# Mutating a minibinder against the ribonuclease P protein component

The binder covers a surface of the *Clostridium acetobutylicum* ribonuclease P protein component where strands, neighboring helices and loops meet. Arginines and lysines lie there among aromatic and aliphatic side chains.

Target sequence: MKENRIRKNAEFRRVYRKGKSFSNRLLVLYVYKNYILKDINRIGISVSKKVGKSVVRSRVKRLIGESYRLNSSNLKKGHDFVIIARTACNGKRYSDIEDSIKNLFNKAGLVIYDEKNIT

Starting binder, 68 residues: QEEYYRFLFELASARLRALGMDESFLRRERDLFEAARRAGDRDDVIARIEALEAILEFLEDDDDDDDD

Structure prediction before any mutation:
């Protein structure tokens, strides 16, 4: 699998501690440039209890993970990401989450293409 | 908003001290919150509150289900 996840608390803390933060209506993104793992990107996903009950949180986490997997091939490599789901994610569709993730990566300057967004 | 953010900030600060962790990241979070307030970006103010809430939950959540 190409999707690399951050699971250890220390790795989340490092991204929060050293990373730059970007936000929009649905998500908050932290980006840490990993000078050791230069050829891959890794992602941690945080869905707080305020977003909803366990079923809702699991769904939101899956939608974020799927959106990232399908839209990460054109990102600059060598970064650790943490995405925090905002409460507005409750009840959102895949396309809403996908648009939000693409917007955040664009805000962070991580998209390899410099074409204007069509959508 | 400001009073609630200050409350969250103090809780996170206390938790970081209990963990022996550096608090500099909280200062950057506060700077982002204040910048959003000065810009009048209401949604970003709320986004910063939600981020701190999630981080605080992360710092407090050490249940044994996380042992992997």
């Amino acid at each position: 699998m190409k999707e690399n996840r951050i699971r250890k608390n220390a790795e989340f803390r490092r991204v929060y501690r050293k990373g730059k933060s970007f936000s929009n209506r649905l998500l908050v993104l932290y980006v840490y440039k990993n000078y050791i793992l230069k050829d891959i990107n890794r992602i941690g996903i945080s869905v707080s209890k305020k977003v909803g009950k366990s079923v809702v949180r699991s769904r939101v986490k899956r939608l974020i993970g799927e959106s990232y997997r399908l839209n990460s091939s054109n990102l600059k490599k060598g970064h650790d990401f943490v995405i925090i789901a905002r409460t507005a994610c409750n009840g959102k569709r895949y396309s809403d989450i996908e648009d939000s993730i693409k917007n955040l990566f664009n805000k962070a300057g991580l998209v390899i293409y410099d074409e204007k967004n069509i959508t | 908003q400001e009073e609630y953010y200050r409350f969250l900030f103090e809780l996170a600060s206390a938790r970081l001290r209990a963990l022996g962790m550096d608090e500099s990241f909280l200062r950057r979070e506060r700077d982002l919150f204040e910048a959003a307030r000065r810009a009048g970006d209401r949604d970003d103010v709320i986004a910063r509150i939600e981020a701190l809430e999630a981080i605080l939950e992360f710092l407090e959540d050490d249940d044994d289900d996380d042992d992997d």

Every structure and binding outcome here comes from prediction, with nothing measured in the laboratory. Each mutant is made from, and compared with, the best design so far, called the working design. Mutations always refer to the binder.

## Ala47Lys and Phe58Glu

Q: What happens with two new charges in helix 3, Ala47Lys and Phe58Glu?

A: Predicted affinity decreases sharply, and no reliable complex emerges. Ala47 originally rests against target Arg86, while Phe58 lies against target Asn9, Phe12, Arg13 and Tyr16. Lysine could crowd or repel the arginine, and glutamate gives up a broad nonpolar face, so either may be responsible.

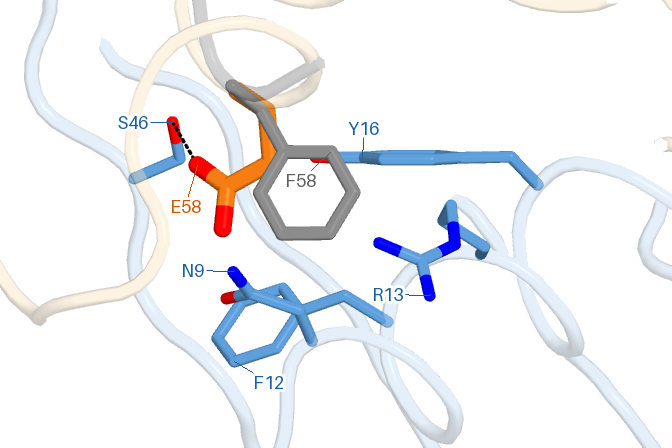
Phe58Glu beside target Asn9, Phe12, Arg13 and Tyr16, with the old side chain gray, the new one orange and target residues blue. Each close-up shows one of several predicted models, with close polar atoms joined by dashes; some don't hold up in repeat predictions, and the text doesn't count them.

## Tyr5Phe

Q: Does removing a hydroxyl from helix 1 with Tyr5Phe matter?

A: Predicted affinity is essentially unchanged. Neither ring makes lasting contact with the target, which probably explains the indifference. Binder Ile55 gains contact with target Tyr30, but the starting sequence remains the working design.

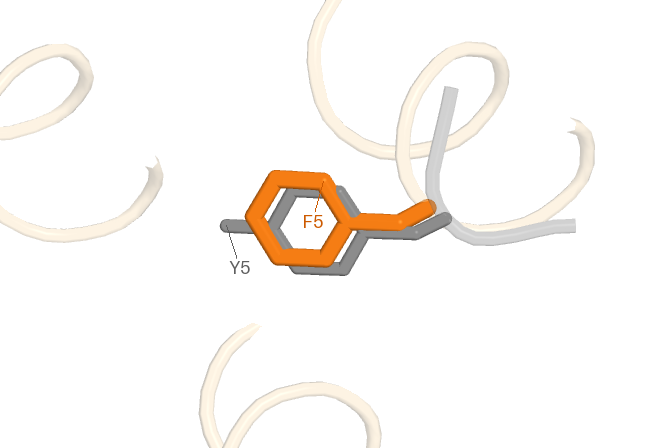
Tyr5Phe, with no target residue near enough to draw.

## Glu29Lys

Q: How does Glu29Lys, a charge reversal in helix 2, fare?

A: This mutant is predicted to bind worse. Glu29 packs against target Tyr30 and hydrogen-bonds to it; lysine instead bonds to the backbone of target Tyr16. Binder Arg48 also loses its bond to Tyr30. Leaving that tyrosine and adding positive charge near a basic surface may both cost something.

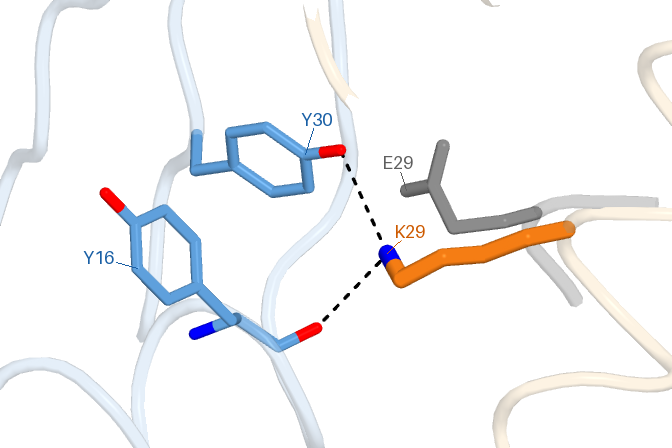
Glu29Lys with target Tyr16 and Tyr30.

## Glu29Gln and Leu32Phe

Q: What about Glu29Gln together with Leu32Phe, both in helix 2?

A: Predicted affinity increases, and this becomes the working design. Glutamine, whose amide both donates and accepts hydrogen bonds, keeps the Tyr30 contacts and adds a bond to the target's Tyr16 backbone. Leu32 only grazes target Ser21, whereas phenylalanine spreads over Lys20, Ser21 and Tyr30.

Nearby, binder Ser24 and Phe25 gain packing on target Arg17 and Arg13, respectively, while binder Arg28 and Arg48 lose bonds to the Arg17 backbone and Tyr30. Fuller coverage plausibly outweighs these losses, though the credit belongs to the pair.

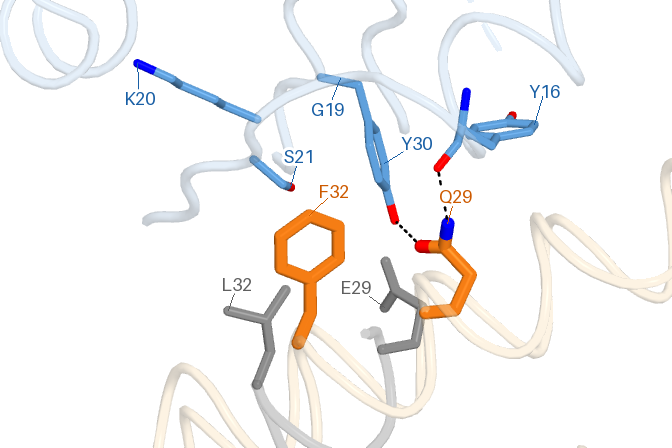
Glu29Gln and Leu32Phe with target Tyr16, Lys20, Ser21 and Tyr30.

## Met21Tyr

Q: What does Met21Tyr do in the loop before helix 2?

A: The mutant is predicted to bind worse. Both side chains lie against target Arg13, so the local contact does not explain it. Farther away, binder Glu53 loses packing on target Lys50, and contact with target Ile84 passes from binder Ala54 to Ile55, perhaps reflecting a shifted fit.

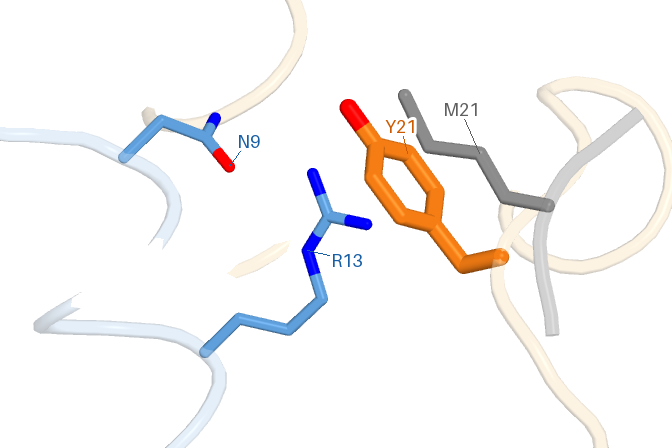
Met21Tyr near target Asn9 and Arg13, with the old binder superimposed on the new pose.

## Met21Glu and Ser24Tyr

Q: Suppose the loop takes Met21Glu and helix 2 takes Ser24Tyr?

A: Predicted affinity is lower. Glu21 trades packing on target Arg13 for a salt bridge, and Tyr24 touches target Arg17 as serine does. Binder Asp22 and Asp61 gain salt bridges to Arg17 and Lys49. However, binder Phe25, Phe32 and Glu53 lose packing on Arg13, Tyr30 and Lys50, respectively. Exposed ion pairs may be poor compensation for close packing.

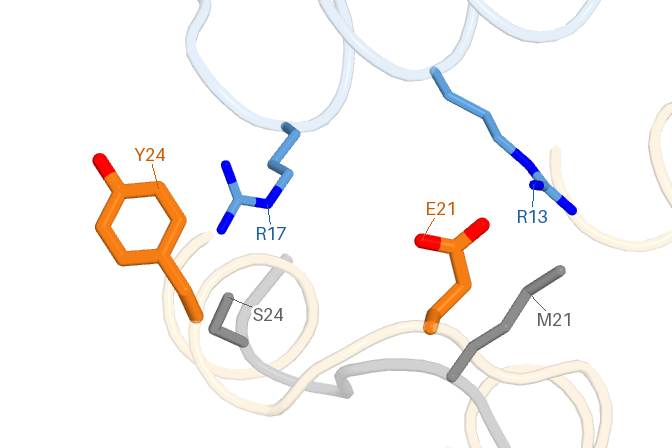
Met21Glu and Ser24Tyr with target Arg13 and Arg17, the old binder overlaid on the new pose.

## Ile55Leu

Q: Does moving a side-chain branch in helix 3 with Ile55Leu make a difference?

A: The mutant is predicted to bind about as well as the working design, which stays in place. Both isomers pack against target Tyr16, suggesting that either nonpolar shape serves.

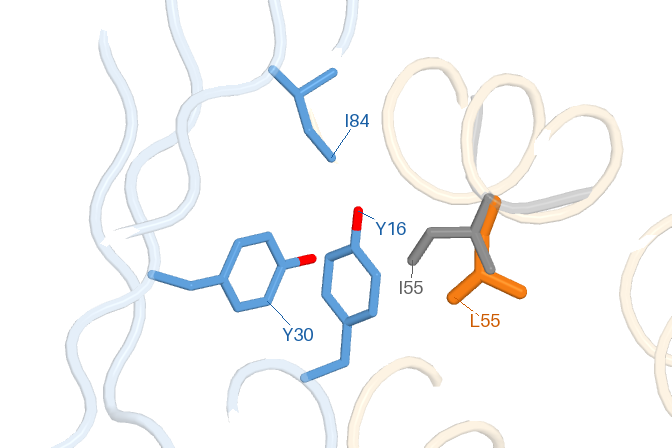
Ile55Leu with target Tyr16, Tyr30 and Ile84.

## Phe25Trp and Glu50Tyr

Q: What follows from Phe25Trp in helix 2 and Glu50Tyr in helix 3?

A: Predicted affinity decreases greatly. Tryptophan keeps target Tyr16 and Arg17 but loses Arg13, and binder Ser24 leaves Arg17. Glu50 packs on target Arg86, forms a salt bridge with it and hydrogen-bonds to the Thr87 backbone. Tyrosine touches Lys50, Ile84, Arg86 and Thr87 but makes neither polar interaction. Wider contact may not replace that chemistry, although tryptophan could share the blame.

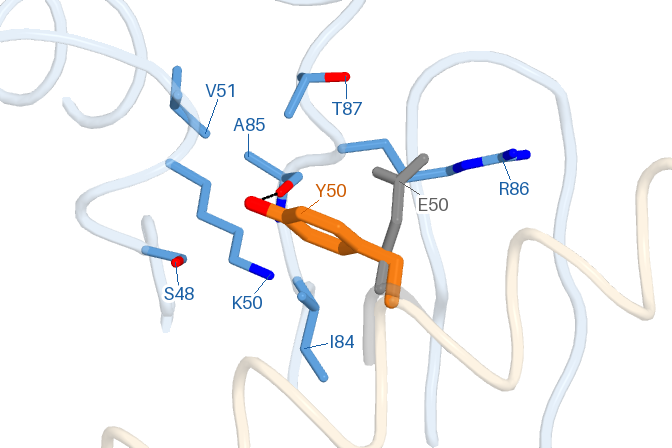
Glu50Tyr with target residues including Lys50, Ile84, Arg86 and Thr87.

## Glu50Asn

Q: And Glu50Asn alone, which is polar but shorter and neutral?

A: It is predicted to bind far worse, with no dependable placement on the target. This isolates position 50: glutamate's charge and reach toward target Arg86 and Thr87 appear central to the interface.

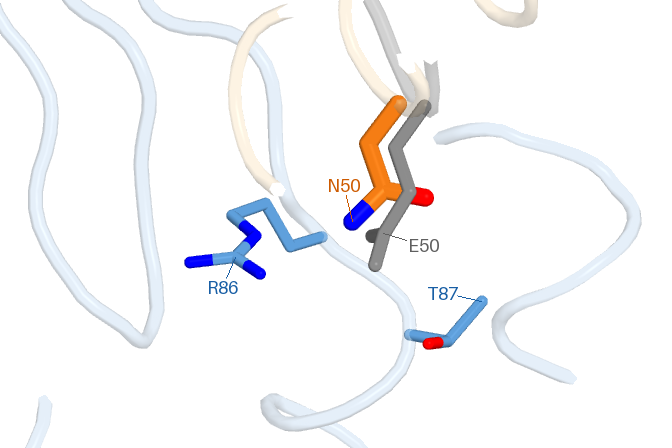
Glu50Asn with target Arg86 and Thr87.

## Ala47His

Q: What does a ring bring to helix 3 in Ala47His?

A: Predicted affinity is much lower, and the binder's position becomes uncertain. Alanine's methyl sits directly against target Arg86, so an imidazole may simply lack room.

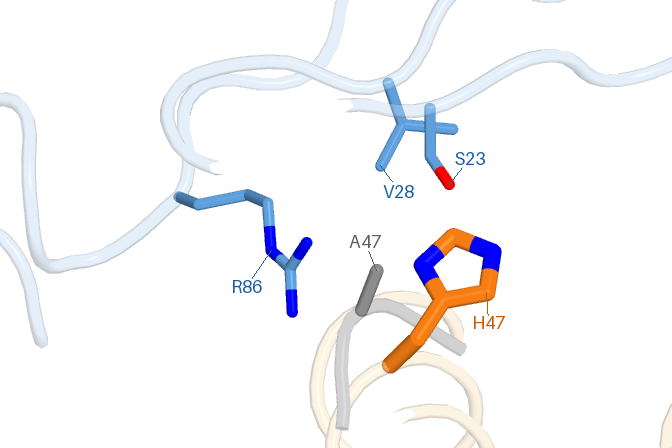
Ala47His with target Ser23, Val28 and Arg86.

## Phe32Leu and Glu50Ile

Q: How does restoring leucine with Phe32Leu, alongside Glu50Ile, turn out?

A: A steep decrease in affinity is predicted, without a trustworthy complex. The mutant gives up both the ring over target Lys20, Ser21 and Tyr30 and the carboxylate at Arg86. Since earlier designs dock with Leu32, losing Glu50 is the likelier cause.

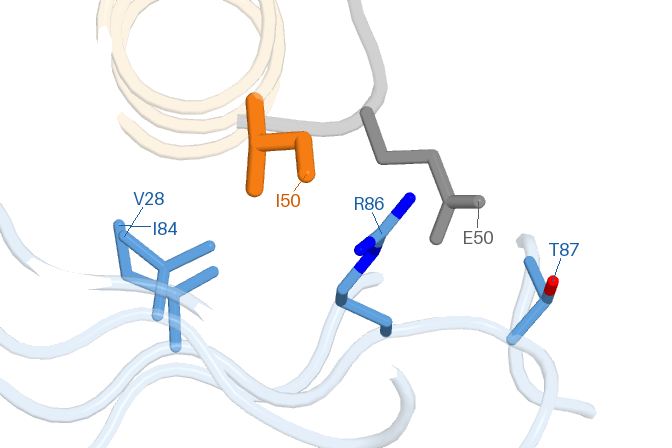
Glu50Ile with target Val28, Ile84, Arg86 and Thr87.

## Ala47Glu

Q: What if helix 3 gains a negative charge through Ala47Glu?

A: This mutant is predicted to bind much worse, and its docking is unresolved. Glutamate might seem a natural partner for target Arg86, but binder Asp43 and Glu50 already pair with it. Taken with histidine and, less cleanly, lysine, the result suggests that position 47 needs to be small.

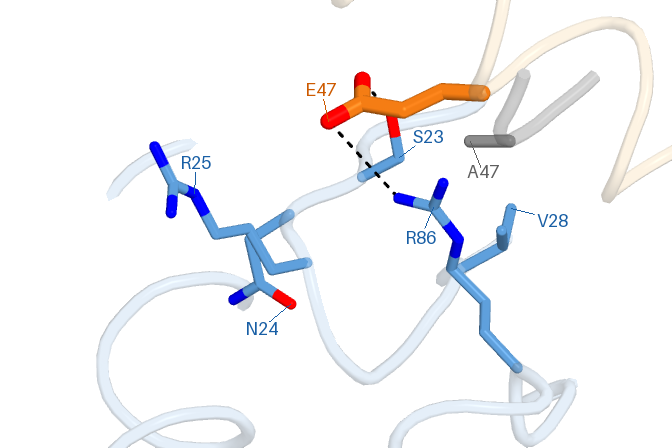
Ala47Glu with target residues including Ser23, Val28 and Arg86.

## Phe32Ala and Phe58Tyr

Q: What comes of Phe32Ala in helix 2 with Phe58Tyr in helix 3?

A: Predicted affinity decreases. Alanine only brushes target Ser21, abandoning Lys20 and Tyr30. Tyr58 retains packing on target Asn9, Phe12 and Arg13 and adds hydrogen bonds to Asn9. Binder Arg28 moves from target Gly19 to Lys18, and Ser24 loses Arg17. The missing ring at 32 is a plausible cause, but neither mutation is tested alone.

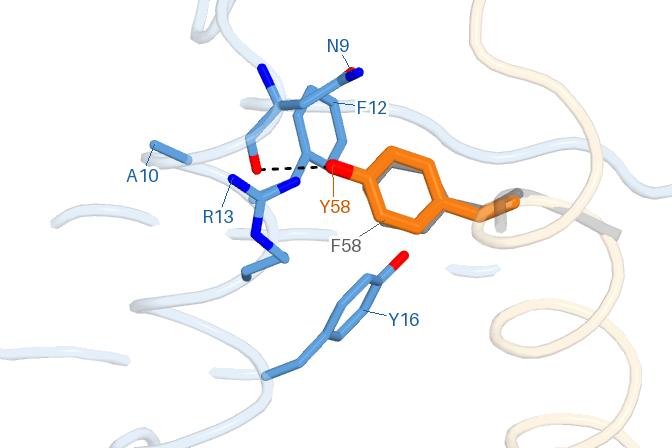
Phe58Tyr with target Asn9, Phe12, Arg13 and Tyr16.

## Ala51Asp and Glu57Gln

Q: What do Ala51Asp and Glu57Gln do together in helix 3?

A: Predicted affinity is far lower, and no convincing bound arrangement appears. Ala51 contacts target Val28, where aspartate might bury a charge against a nonpolar group. Glu57 lies along target Ser48 and Lys49 and bonds to the Lys49 backbone, an interaction a neutral amide could weaken. Their effects cannot be separated.

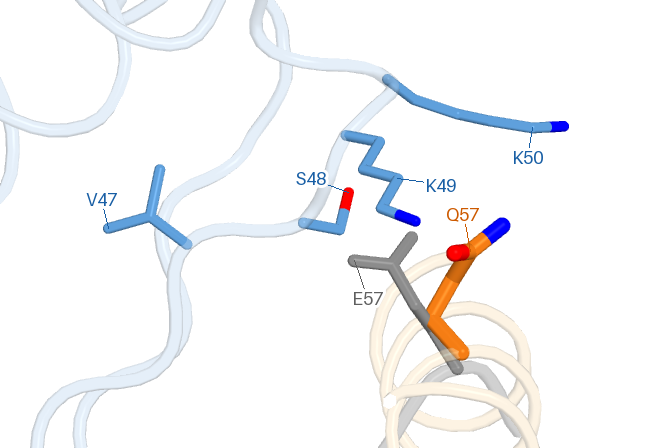
Glu57Gln near target Ser48, Lys49 and Lys50, with the mutant placed on the earlier design's pose.

## Phe25Leu

Q: How does Phe25Leu, aromatic to aliphatic in helix 2, fare?

A: It is predicted to bind better and becomes the working design. Leucine packs against the same target residues as phenylalanine: Arg13, Tyr16 and Arg17. The smaller side chain may settle among them more easily, but the contacts alone do not explain the gain.

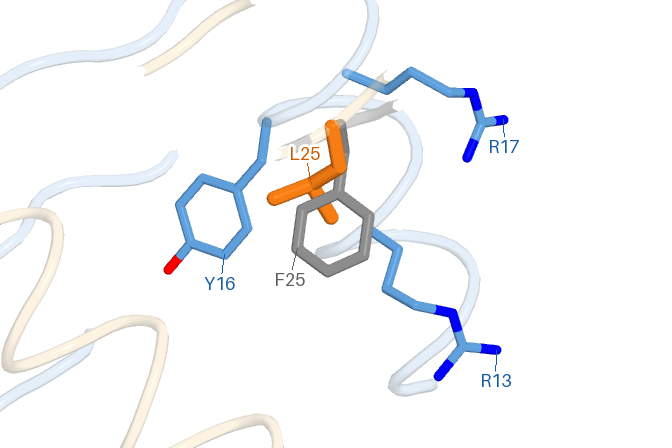
Phe25Leu with target Arg13, Tyr16 and Arg17.

## Met21His and Phe58Glu

Q: What happens when Met21His in the loop accompanies Phe58Glu in helix 3?

A: Predicted affinity is lower. Histidine loses methionine's steady contact with target Arg13. Glu58 still touches target Tyr16 and hydrogen-bonds to it and Ser46, but leaves Asn9, Phe12 and Arg13. New contacts from binder Asp22, Ile55 and Leu59 to target Arg17, Ile84 and Arg13 apparently do not compensate. Because Glu58 permits docking here, Lys47 looks the likelier disruptor in the first mutant, though the backgrounds differ.

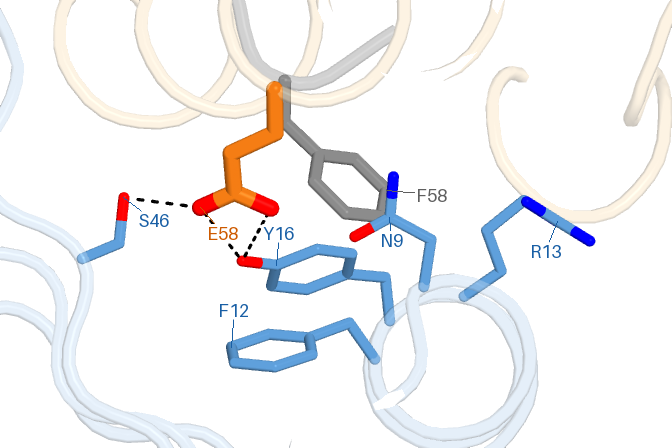
Phe58Glu with target Asn9, Phe12, Arg13, Tyr16 and Ser46.

## The resulting design

The best design carries Phe25Leu, Glu29Gln and Leu32Phe. Its interface is modelled with confidence, and it is predicted to bind far better than the start.

Final sequence: QEEYYRFLFELASARLRALGMDESLLRRQRDFFEAARRAGDRDDVIARIEALEAILEFLEDDDDDDDD

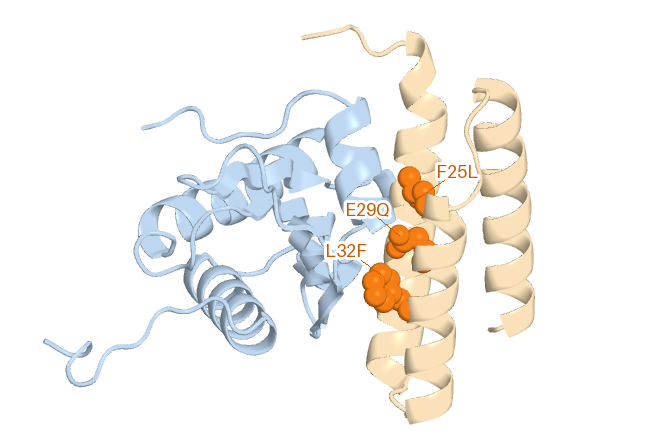
The final complex, with the target pale blue, the binder pale orange and side chains that differ from the start as orange spheres.

## What this target wants

Along helix 3, the predictions favor glutamate at binder position 50, facing target Arg86 and Thr87, and a small alanine at 47. Mutations made in pairs support, less firmly, keeping Ala51 against Val28, Glu57 beside Lys49 and Phe58 over the Phe12 patch. Isoleucine or leucine suits position 55.

In and before helix 2, they favor methionine at 21 and leucine at 25 against target Arg13, with glutamine at 29 and phenylalanine at 32 together covering Tyr30.

They argue against enlarging position 47, removing the carboxylate at 50, placing lysine at 29 or trading packing for extra salt bridges. Even on this basic surface, added negative charge does not assure higher predicted affinity.